# Antibody Fv substitutions at an interface with Crl

The target was the sigma factor-binding protein Crl from Xenorhabdus, and the binder was an antibody Fv with a heavy chain (HC) and a light chain (LC). All structures and binding outcomes described here came from computational prediction, not experiment.

Target sequence: MTLPASYSKNRLLKSFSALGPYVRELKCQNGYFFFDCLAVCVSAKVAPDKREFWGWWLELQEQDQGFVYHYQIGLFDKKGEWCAMSIKKRADLEHLESTLQSFHKRLSDSFDTLKLRLIPSENTATLQTQVMA

Starting design: VH: EVQLQESGPSLVKPSQTLSLTCSVTGDSITSGYWSWIRKFPGNKLEYMGYIIYGGETFYHPSLKSRISITRDTSKNQYYLQLNSVTTEDTATYYCARDIGDYWGQGTSVTVSS VL: DIVLTQSPATLSVTPGDSVSLSCRASQSVSDDLHWYQQKSHESPRLLIKYATELESGIPSRFSGSGSGTDFTLSINSVETEDFGMYFCQQEYSKPYTFGGGTKLEIK

This is the structural model for those sequences.
């Protein structure tokens, strides 16, 4: 039987960078990839360097012949750090959900092309409902 | 169709700064890798560096003190700046996407007094 | 830096011949090796990506093989439009590097 493809970090980074402006190369290493999306600006009235964003981040961890994915949602604060939290405004959640659904489809299509497995983490229950719907 | 096009001066004096623009149409520079590559007389190619959508860059170690790659996403352009040039920087300069699936036409730059 | 050694430096052939061009890496580059063609007064053109994958729009007479350190670009039945320079490039390890090229010329 054909063995699954083994891809270098740089080859995967090239593939993932084509999915949009989400992969953070400096946070990636062999077998681990980090993505984030600043989906909704909390307030445009704040100076650009102090703006905060509702969004999501994704961790891919290598397992067997593919990757386990774990999405989280929350706030990208003015210090540039993610804080997991619930998004209360329905319009903000809908925008976040739209970006995540669009990205996840592209990620899934990319994994199909690469012939790699894409497996939800056991800790993705809440976002799994939103993404998988 | 994706197209890349280099623009800038064809002649630069030693010790000056070489500045080139890559204009991209048919794709957004907010995703993927965007690189500068040069070809010296004698058919020797050098990968100078890249910029990615988030502003992260890579520079060839021999150029690290002199090179800067920047972008303007509103114009869909990215830029090469090479400081303190010498005649050894005389080359054809190319911009290229990702793994070189698209290249610009190249721009010939001569460094001479 | 990873050195890519291309051989031969020049290959003189008649249209219709089948040829193979070699690229040898000083250390393993896995599958992260690409082949480009550059004709006179033109920009490089991607032929083969990731050692073996034919780029869209490239004639099927081109093929690539190899992995690790030894790579081959094959042209089955060379056509007059194929004459020019051929370069390999690795993107496995920074800085990314090119081979010195093989000139394919008419005999």
């Amino acid at each position: 039987m054909t063995l699954p493809a083994s891809y270098s970090k740089n080859r995967l980074l090239k593939s993932f960078s084509a999915l949009g402006p989400y992969v953070r190369e400096l946070k990636c290493q062999n077998g681990y990839f980090f993505f984030d999306c600043l989906a909704v600006c909390v307030s445009a009235k704040v100076a650009p360097d102090k703006r905060e964003f509702w969004g999501w981040w994704l961790e891919l961890q290598e397992q067997d012949q593919g990757f386990v994915y774990h999405y989280q949602i929350g706030l990208f604060d003015k210090k540039g750090e993610w804080c997991a939290m619930s998004i209360k405004k329905r319009a903000d959640l809908e925008h976040l959900e739209s970006t995540l659904q669009s990205f996840h489809k592209r990620l899934s299509d990319s994994f199909d092309t690469l012939k790699l497995r894409l497996i939800p983490s056991e800790n993705t229950a809440t976002l799994q409902t939103q993404v998988m719907a | 169709e994706v197209q890349l096009q280099e623009s800038g001066p064809s002649l630069v004096k030693p010790s000056q700064t070489l500045s080139l623009t890559c204009s991209v149409t048919g794709d957004s520079i907010t995703s993927g890798y965007w690189s500068w590559i040069r070809k010296f007389p004698g058919n020797k190619l050098e990968y100078m560096g890249y910029i990615i959508y988030g502003g992260e860059t890579f520079y060839h170690p021999s150029l690290k003190s002199r090179i800067s790659i920047t972008r303007d996403t509103s114009k869909n352009q990215y830029y090469l700046q090479l400081n303190s040039v010498t005649t050894e920087d005389t080359a054809t300069y190319y911009c290229a996407r990702d793994i070189g699936d698209y290249w610009g036409q190249g721009t010939s730059v001569t460094v001479s007094s | 830096d990873i050195v890519l050694t291309q051989s031969p430096a020049t290959l003189s052939v008649t249209p219709g011949d089948s040829v193979s061009l070699s690229c040898r890496a000083s250390q393993s580059v896995s599958d992260d090796l690409h082949w480009y063609q550059q004709k006179s007064h033109e920009s490089p053109r991607l032929l083969i990506k990731y050692a073996t994958e034919l780029e869209s729009g490239i004639p099927s007479r081109f093929s690539g093989s190899g992995s690790g350190t030894d790579f081959t670009l094959s042209i089955n039945s060379v056509e007059t439009e194929d004459f020019g320079m051929y370069f390999c490039q690795q993107e496995y390890s920074k800085p990314y590097t090119f081979g010195g090229g093989t000139k394919l010329e008419i005999k």

Positions were numbered sequentially along each chain, not by an antibody scheme. Residues marked HC or LC belong to the binder, and unmarked residues to Crl.

The starting Fv sat across helices and loops near the N-terminus of Crl. HC Y33 lay against L13, K14 and S17, while HC Y53 covered S17 and the stretch from P21 to V23. HC Y33 and HC Y50 hydrogen-bonded to E25, and HC E56 to the backbone of E25 and L26. The light chain met S8 and N10 and formed salt bridges from LC E53 to R11, LC E91 to K14 and LC K94 to E25.

Each variant was compared with the template, the best design up to that point.

## HC G to E at position 55 and F to Y at position 58

Substituting G to E at HC position 55 and F to Y at HC position 58 gave a predicted gain. Neither CDR-H2 position touched Crl consistently, before or after. Nearby, HC E56 began to pack against R24, while HC Y53 drew away from S17. The benefit may have come from a shift in the loop, but could not be assigned to either substitution. This variant became the template.

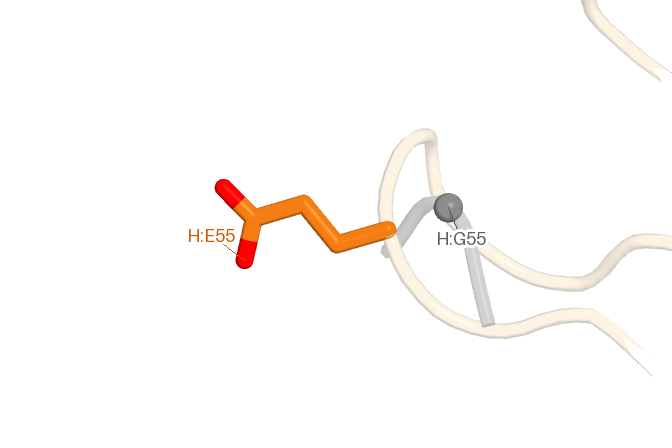
HC G to E at position 55, with the old side chain gray and the new one orange; target residues, blue in close-ups, are too distant to appear here. Throughout, dashed lines are the polar contacts of just the one model drawn; only those that persist from model to model count as bonds in the text.

## HC S to D at position 31 and D to L at position 98

With S to D at HC position 31 and D to L at HC position 98, the modelled interface deteriorated sharply. In the template, HC S31 rested on G20 and HC D98 made a backbone hydrogen bond with K14. The variant had no reliable placement on Crl, so its contacts could not be read. Removing an acid near K14 was one plausible cause, and adding a charge beside G20 another. Both substitutions were dropped.

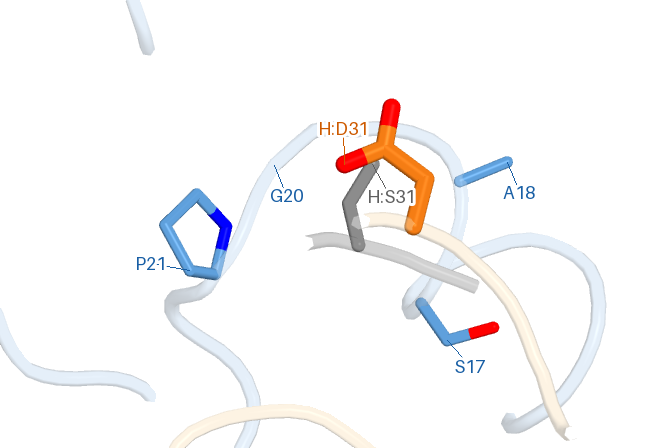
HC S to D at position 31, shown with target S17, A18, G20 and P21.

## HC Y to F at positions 33 and 53

Changing Y to F at both HC positions 33 and 53 left the prediction essentially unchanged. HC F33 kept the ring contacts with L13, K14 and S17 but, lacking a hydroxyl, gave up the hydrogen bond to E25. HC F53 stayed on P21 and also reached R24. The hydroxyls appeared dispensable, and the template was retained.

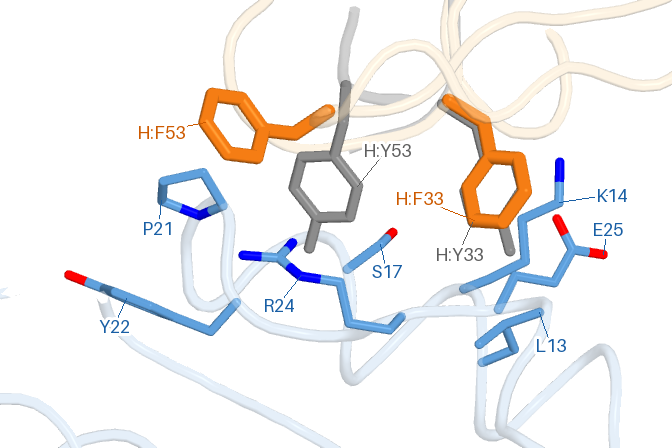
HC Y to F at positions 33 and 53, among target L13, K14, S17, P21, Y22, R24 and E25.

## HC I to L at position 52

The modelled interface improved with I to L at HC position 52. The isoleucine had only grazed E25, whereas the leucine lightly brushed S17 and V23 as well. HC Y50 stopped packing against E25. Moving the side-chain branch one carbon outward may have suited the local shape, although such faint contacts explained little. The leucine was carried forward.

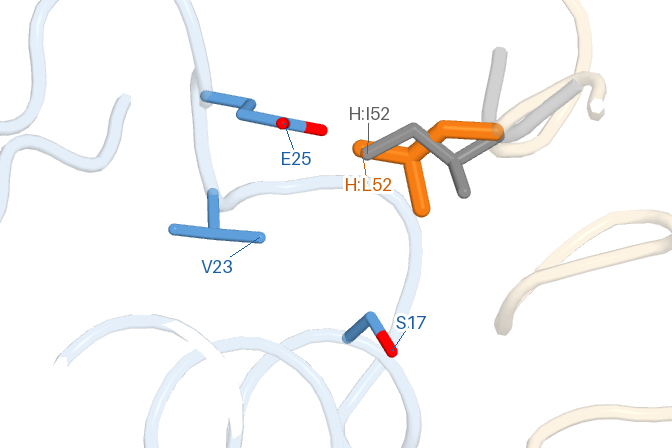
HC I to L at position 52, beside target S17, V23 and E25.

## HC S to V at position 31 and LC Y to F at position 96

Pairing S to V at HC position 31 with Y to F at LC position 96 produced no clear predicted change. The valine lost the serine's contact with G20, and neighboring HC G32 lost its backbone hydrogen bond to S17. LC F96 packed against N10 where the tyrosine had hydrogen-bonded to it. New packing of HC Y53 on V23 and a salt bridge from HC E55 to R24 may have compensated. Neither substitution was kept.

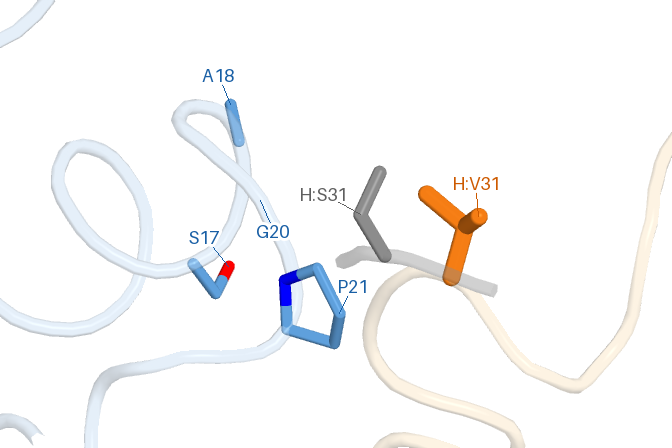
HC S to V at position 31, near target S17, A18, G20 and P21.

## LC K to N at position 94

K to N at LC position 94 was expected to reduce affinity greatly. The CDR-L3 lysine had formed a salt bridge with E25, and without it the Fv found no dependable pose. Asparagine is shorter and neutral, so it probably could neither reach the carboxylate nor balance its charge, with acidic HC E56 also close by. The lysine stayed.

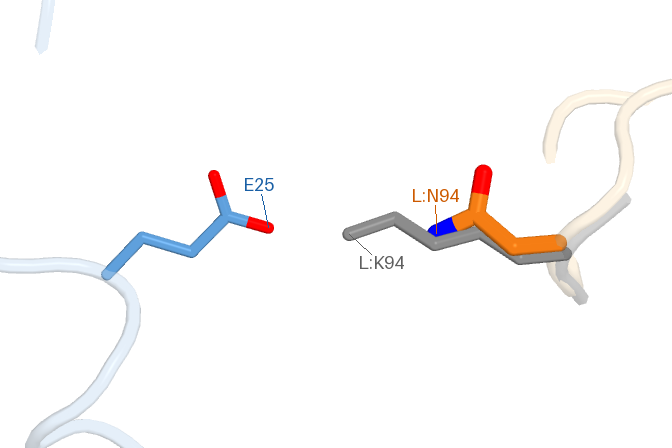
LC K to N at position 94, with the variant overlaid on the earlier design's pose beside target E25.

## HC Y to F at position 33 and LC Y to F at position 92

The modelled interface held steady with Y to F at HC position 33 and at LC position 92. HC F33 again preserved its packing while losing the bond to E25. LC F92 still lay on S8 and bonded to N10 through the backbone, so neither contact needed a hydroxyl. HC Y53 gained packing on V23. The template did not change.

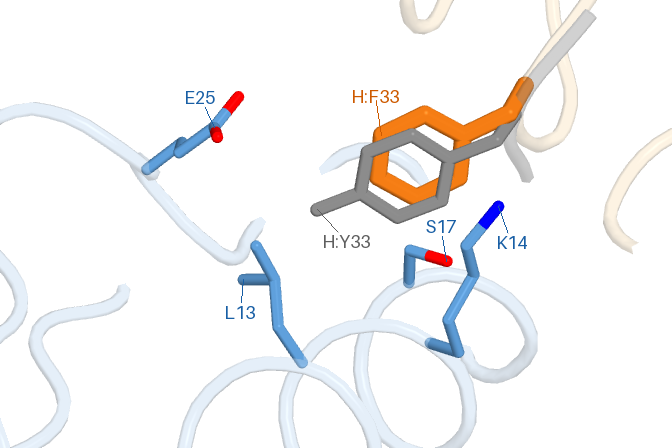
HC Y to F at position 33, against target L13, K14, S17 and E25.

## HC S to F at position 31 and LC Y to W at position 50

Neither a predicted gain nor a loss followed S to F at HC position 31 with Y to W at LC position 50. HC F31 spread from G20 onto A18 and P21, and LC W50 covered K14 in addition to R11. HC Y33 added packing on E25 and HC Y53 on V23, but a salt bridge between LC D31 and R11 disappeared. The larger rings were accommodated without net benefit and were not adopted.

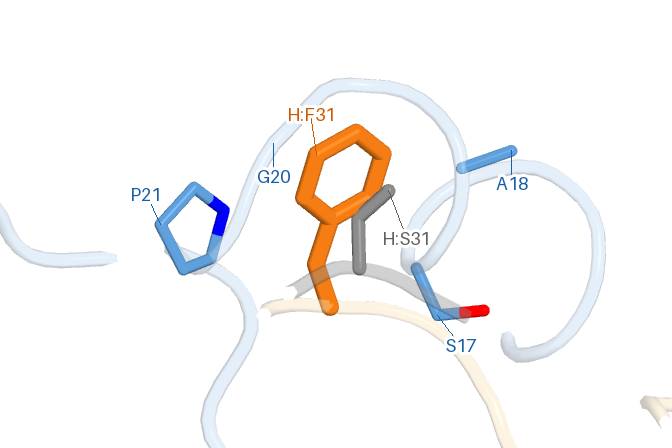
HC S to F at position 31, next to target S17, A18, G20 and P21.

## HC Y to T at position 53 and I to P at position 99

Y to T at HC position 53, together with I to P at HC position 99, was expected to enhance affinity. The tyrosine had packed on P21 and R24 and hydrogen-bonded to the V23 backbone. The threonine kept the P21 packing and hydrogen-bonded to R24 and the P21 backbone, suggesting that a short polar side chain fitted this loop well.

In CDR-H3, the proline gave up the isoleucine's contact with K14, while HC D98 exchanged its backbone bond with K14 for packing against it. Proline may also have stiffened the loop. The two effects could not be separated, and both substitutions entered the template.

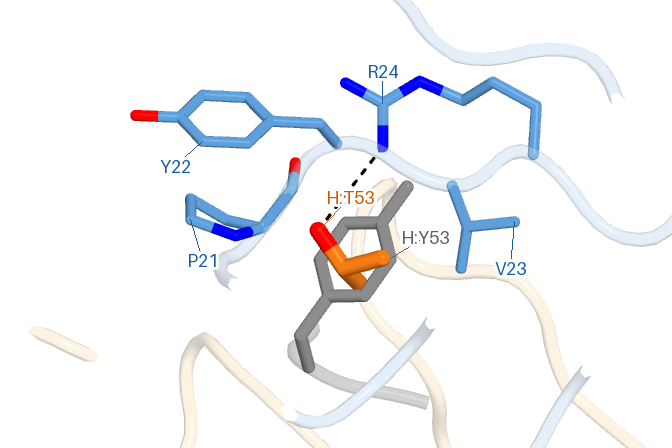
HC Y to T at position 53, facing target P21, Y22, V23 and R24.

## LC Y to P at position 50 and S to N at position 93

A large predicted loss accompanied Y to P at LC position 50 and S to N at LC position 93. The proline still packed on R11, and the asparagine, like the serine, scarcely met N10, so the contacts did not account for the result. Proline may have strained CDR-L2, and it lacks an aromatic face to lay against arginine. The variant was discarded.

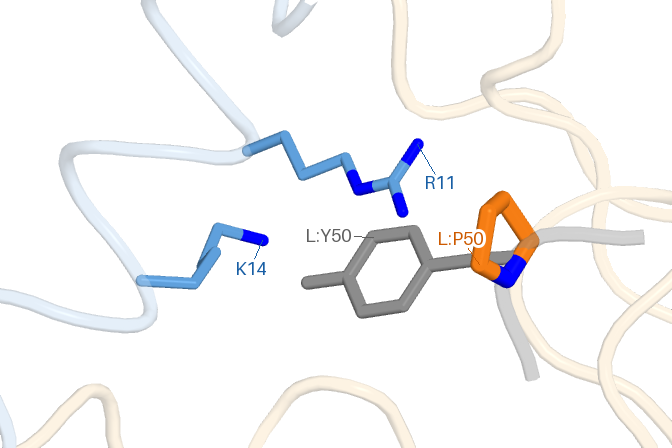
LC Y to P at position 50, near target R11 and K14.

## HC Y to L at position 50

The modelled interface deteriorated markedly on changing Y to L at HC position 50. The tyrosine had hydrogen-bonded to E25, whereas the leucine made no lasting contact with Crl. HC Y33 also slipped off L13, although HC T53 gained packing on S17. The tyrosine probably both satisfied the carboxylate and supported the surrounding side chains, and it was retained.

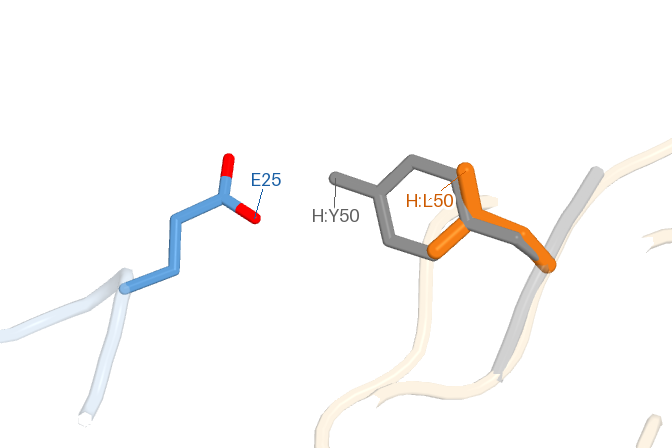
HC Y to L at position 50, shown with target E25.

## LC Y to Q at position 50 and K to H at position 94

Combining Y to Q at LC position 50 with K to H at LC position 94 brought a steep predicted loss. The glutamine kept contact with R11 and added a hydrogen bond, but the histidine only skimmed E25, and the salt bridge was gone. LC E91 lost its backbone bond to N10, while HC Y50 gained packing on E25 and LC Y96 on K14. Histidine is short and mostly uncharged at neutral pH, so the result agreed with the earlier asparagine variant, though the missing ring could also have contributed. The template stood.

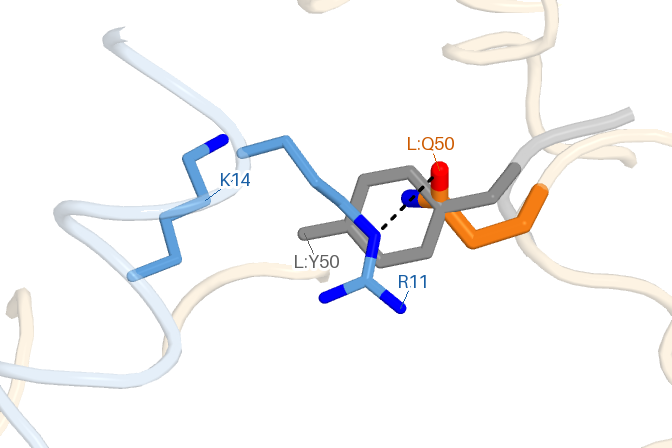
LC Y to Q at position 50, alongside target R11 and K14.

## HC G to E at position 54 and LC Y to L at position 96

G to E at HC position 54 with Y to L at LC position 96 made little predicted difference. The glycine had been just within reach of R24, yet the glutamate formed no stable contact despite its complementary charge. The leucine lost the tyrosine's hydrogen bond to N10, which again seemed expendable. HC Y33 gained packing on E25 as HC T53 lost it on P21. Neither substitution was carried forward.

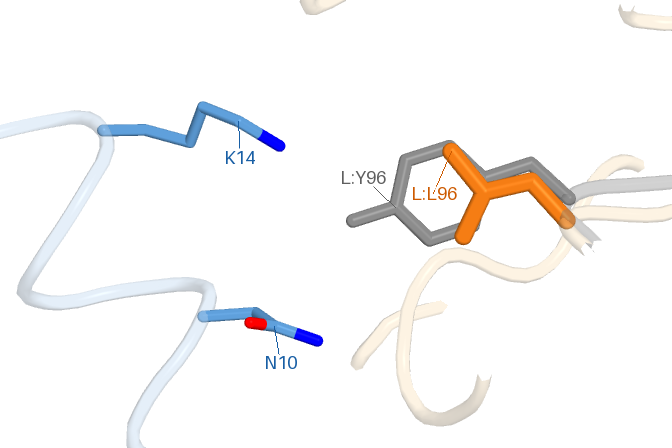
LC Y to L at position 96, near target N10 and K14.

## HC T to N at position 30 and LC Y to S at position 50

The modelled interface deteriorated with T to N at HC position 30 and Y to S at LC position 50. Both residues at HC position 30 made only glancing contact with P21. The small serine, however, hardly reached R11, on which the tyrosine had packed, making the lost ring the likelier cause. The variant was set aside.

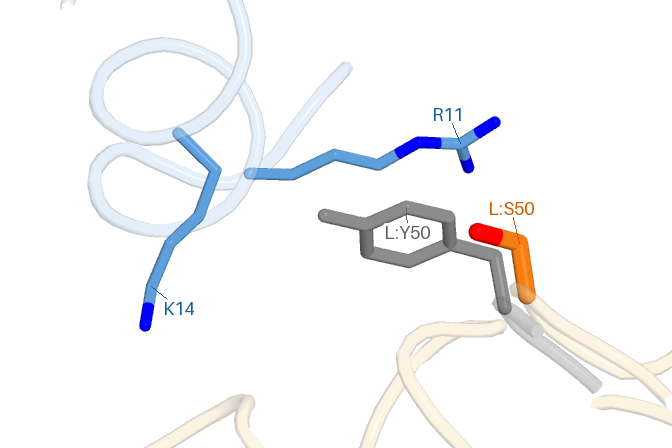
LC Y to S at position 50, shown with target R11 and K14.

## The final design

The best design was the template established by the substitutions at HC positions 53 and 99. It carried five changes, all in the HC: I to L at position 52, Y to T at 53, G to E at 55, F to Y at 58 and I to P at 99. Its interface was confidently modelled and represented a large predicted gain over the start.

Final design: VH: EVQLQESGPSLVKPSQTLSLTCSVTGDSITSGYWSWIRKFPGNKLEYMGYILTGEETYYHPSLKSRISITRDTSKNQYYLQLNSVTTEDTATYYCARDPGDYWGQGTSVTVSS VL: DIVLTQSPATLSVTPGDSVSLSCRASQSVSDDLHWYQQKSHESPRLLIKYATELESGIPSRFSGSGSGTDFTLSINSVETEDFGMYFCQQEYSKPYTFGGGTKLEIK

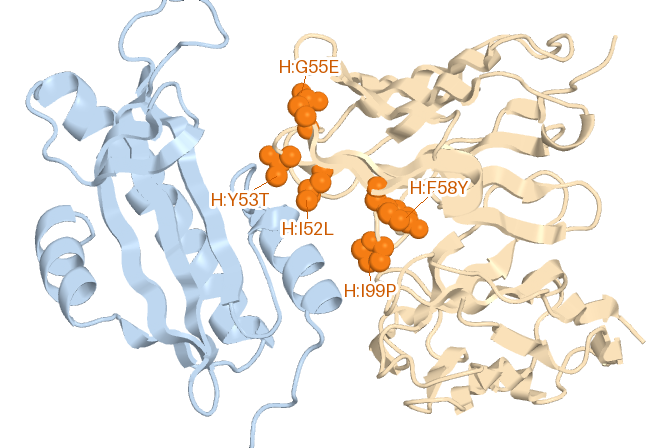
The whole final complex, with the target pale blue, the binder pale orange and side chains that differ from the start as orange spheres.

## What Crl wanted from a binder

The predictions most clearly favored a long, positive side chain at LC 94 and tyrosine at HC 50, both directed at E25. Around R11 they favored an aromatic residue at LC 50, although that position was never changed alone. Acids met the basic helix in the final design, with LC D31 and LC E53 at R11, and LC E91 and HC D98 at K14.

A ring at HC 33, with or without its hydroxyl, covered L13, K14 and S17. Along the loop from P21 to R24, the predictions favored leucine at HC 52 and a small hydrogen-bonding threonine at HC 53, the latter tested only with proline at HC 99.

The changes to avoid were short, neutral residues at LC 94, leucine at HC 50, probably nonaromatic residues at LC 50, and the pairing of aspartate at HC 31 with leucine at HC 98. Added bulk at HC 31 and an extra acid at HC 54 brought no predicted advantage in the combinations tried.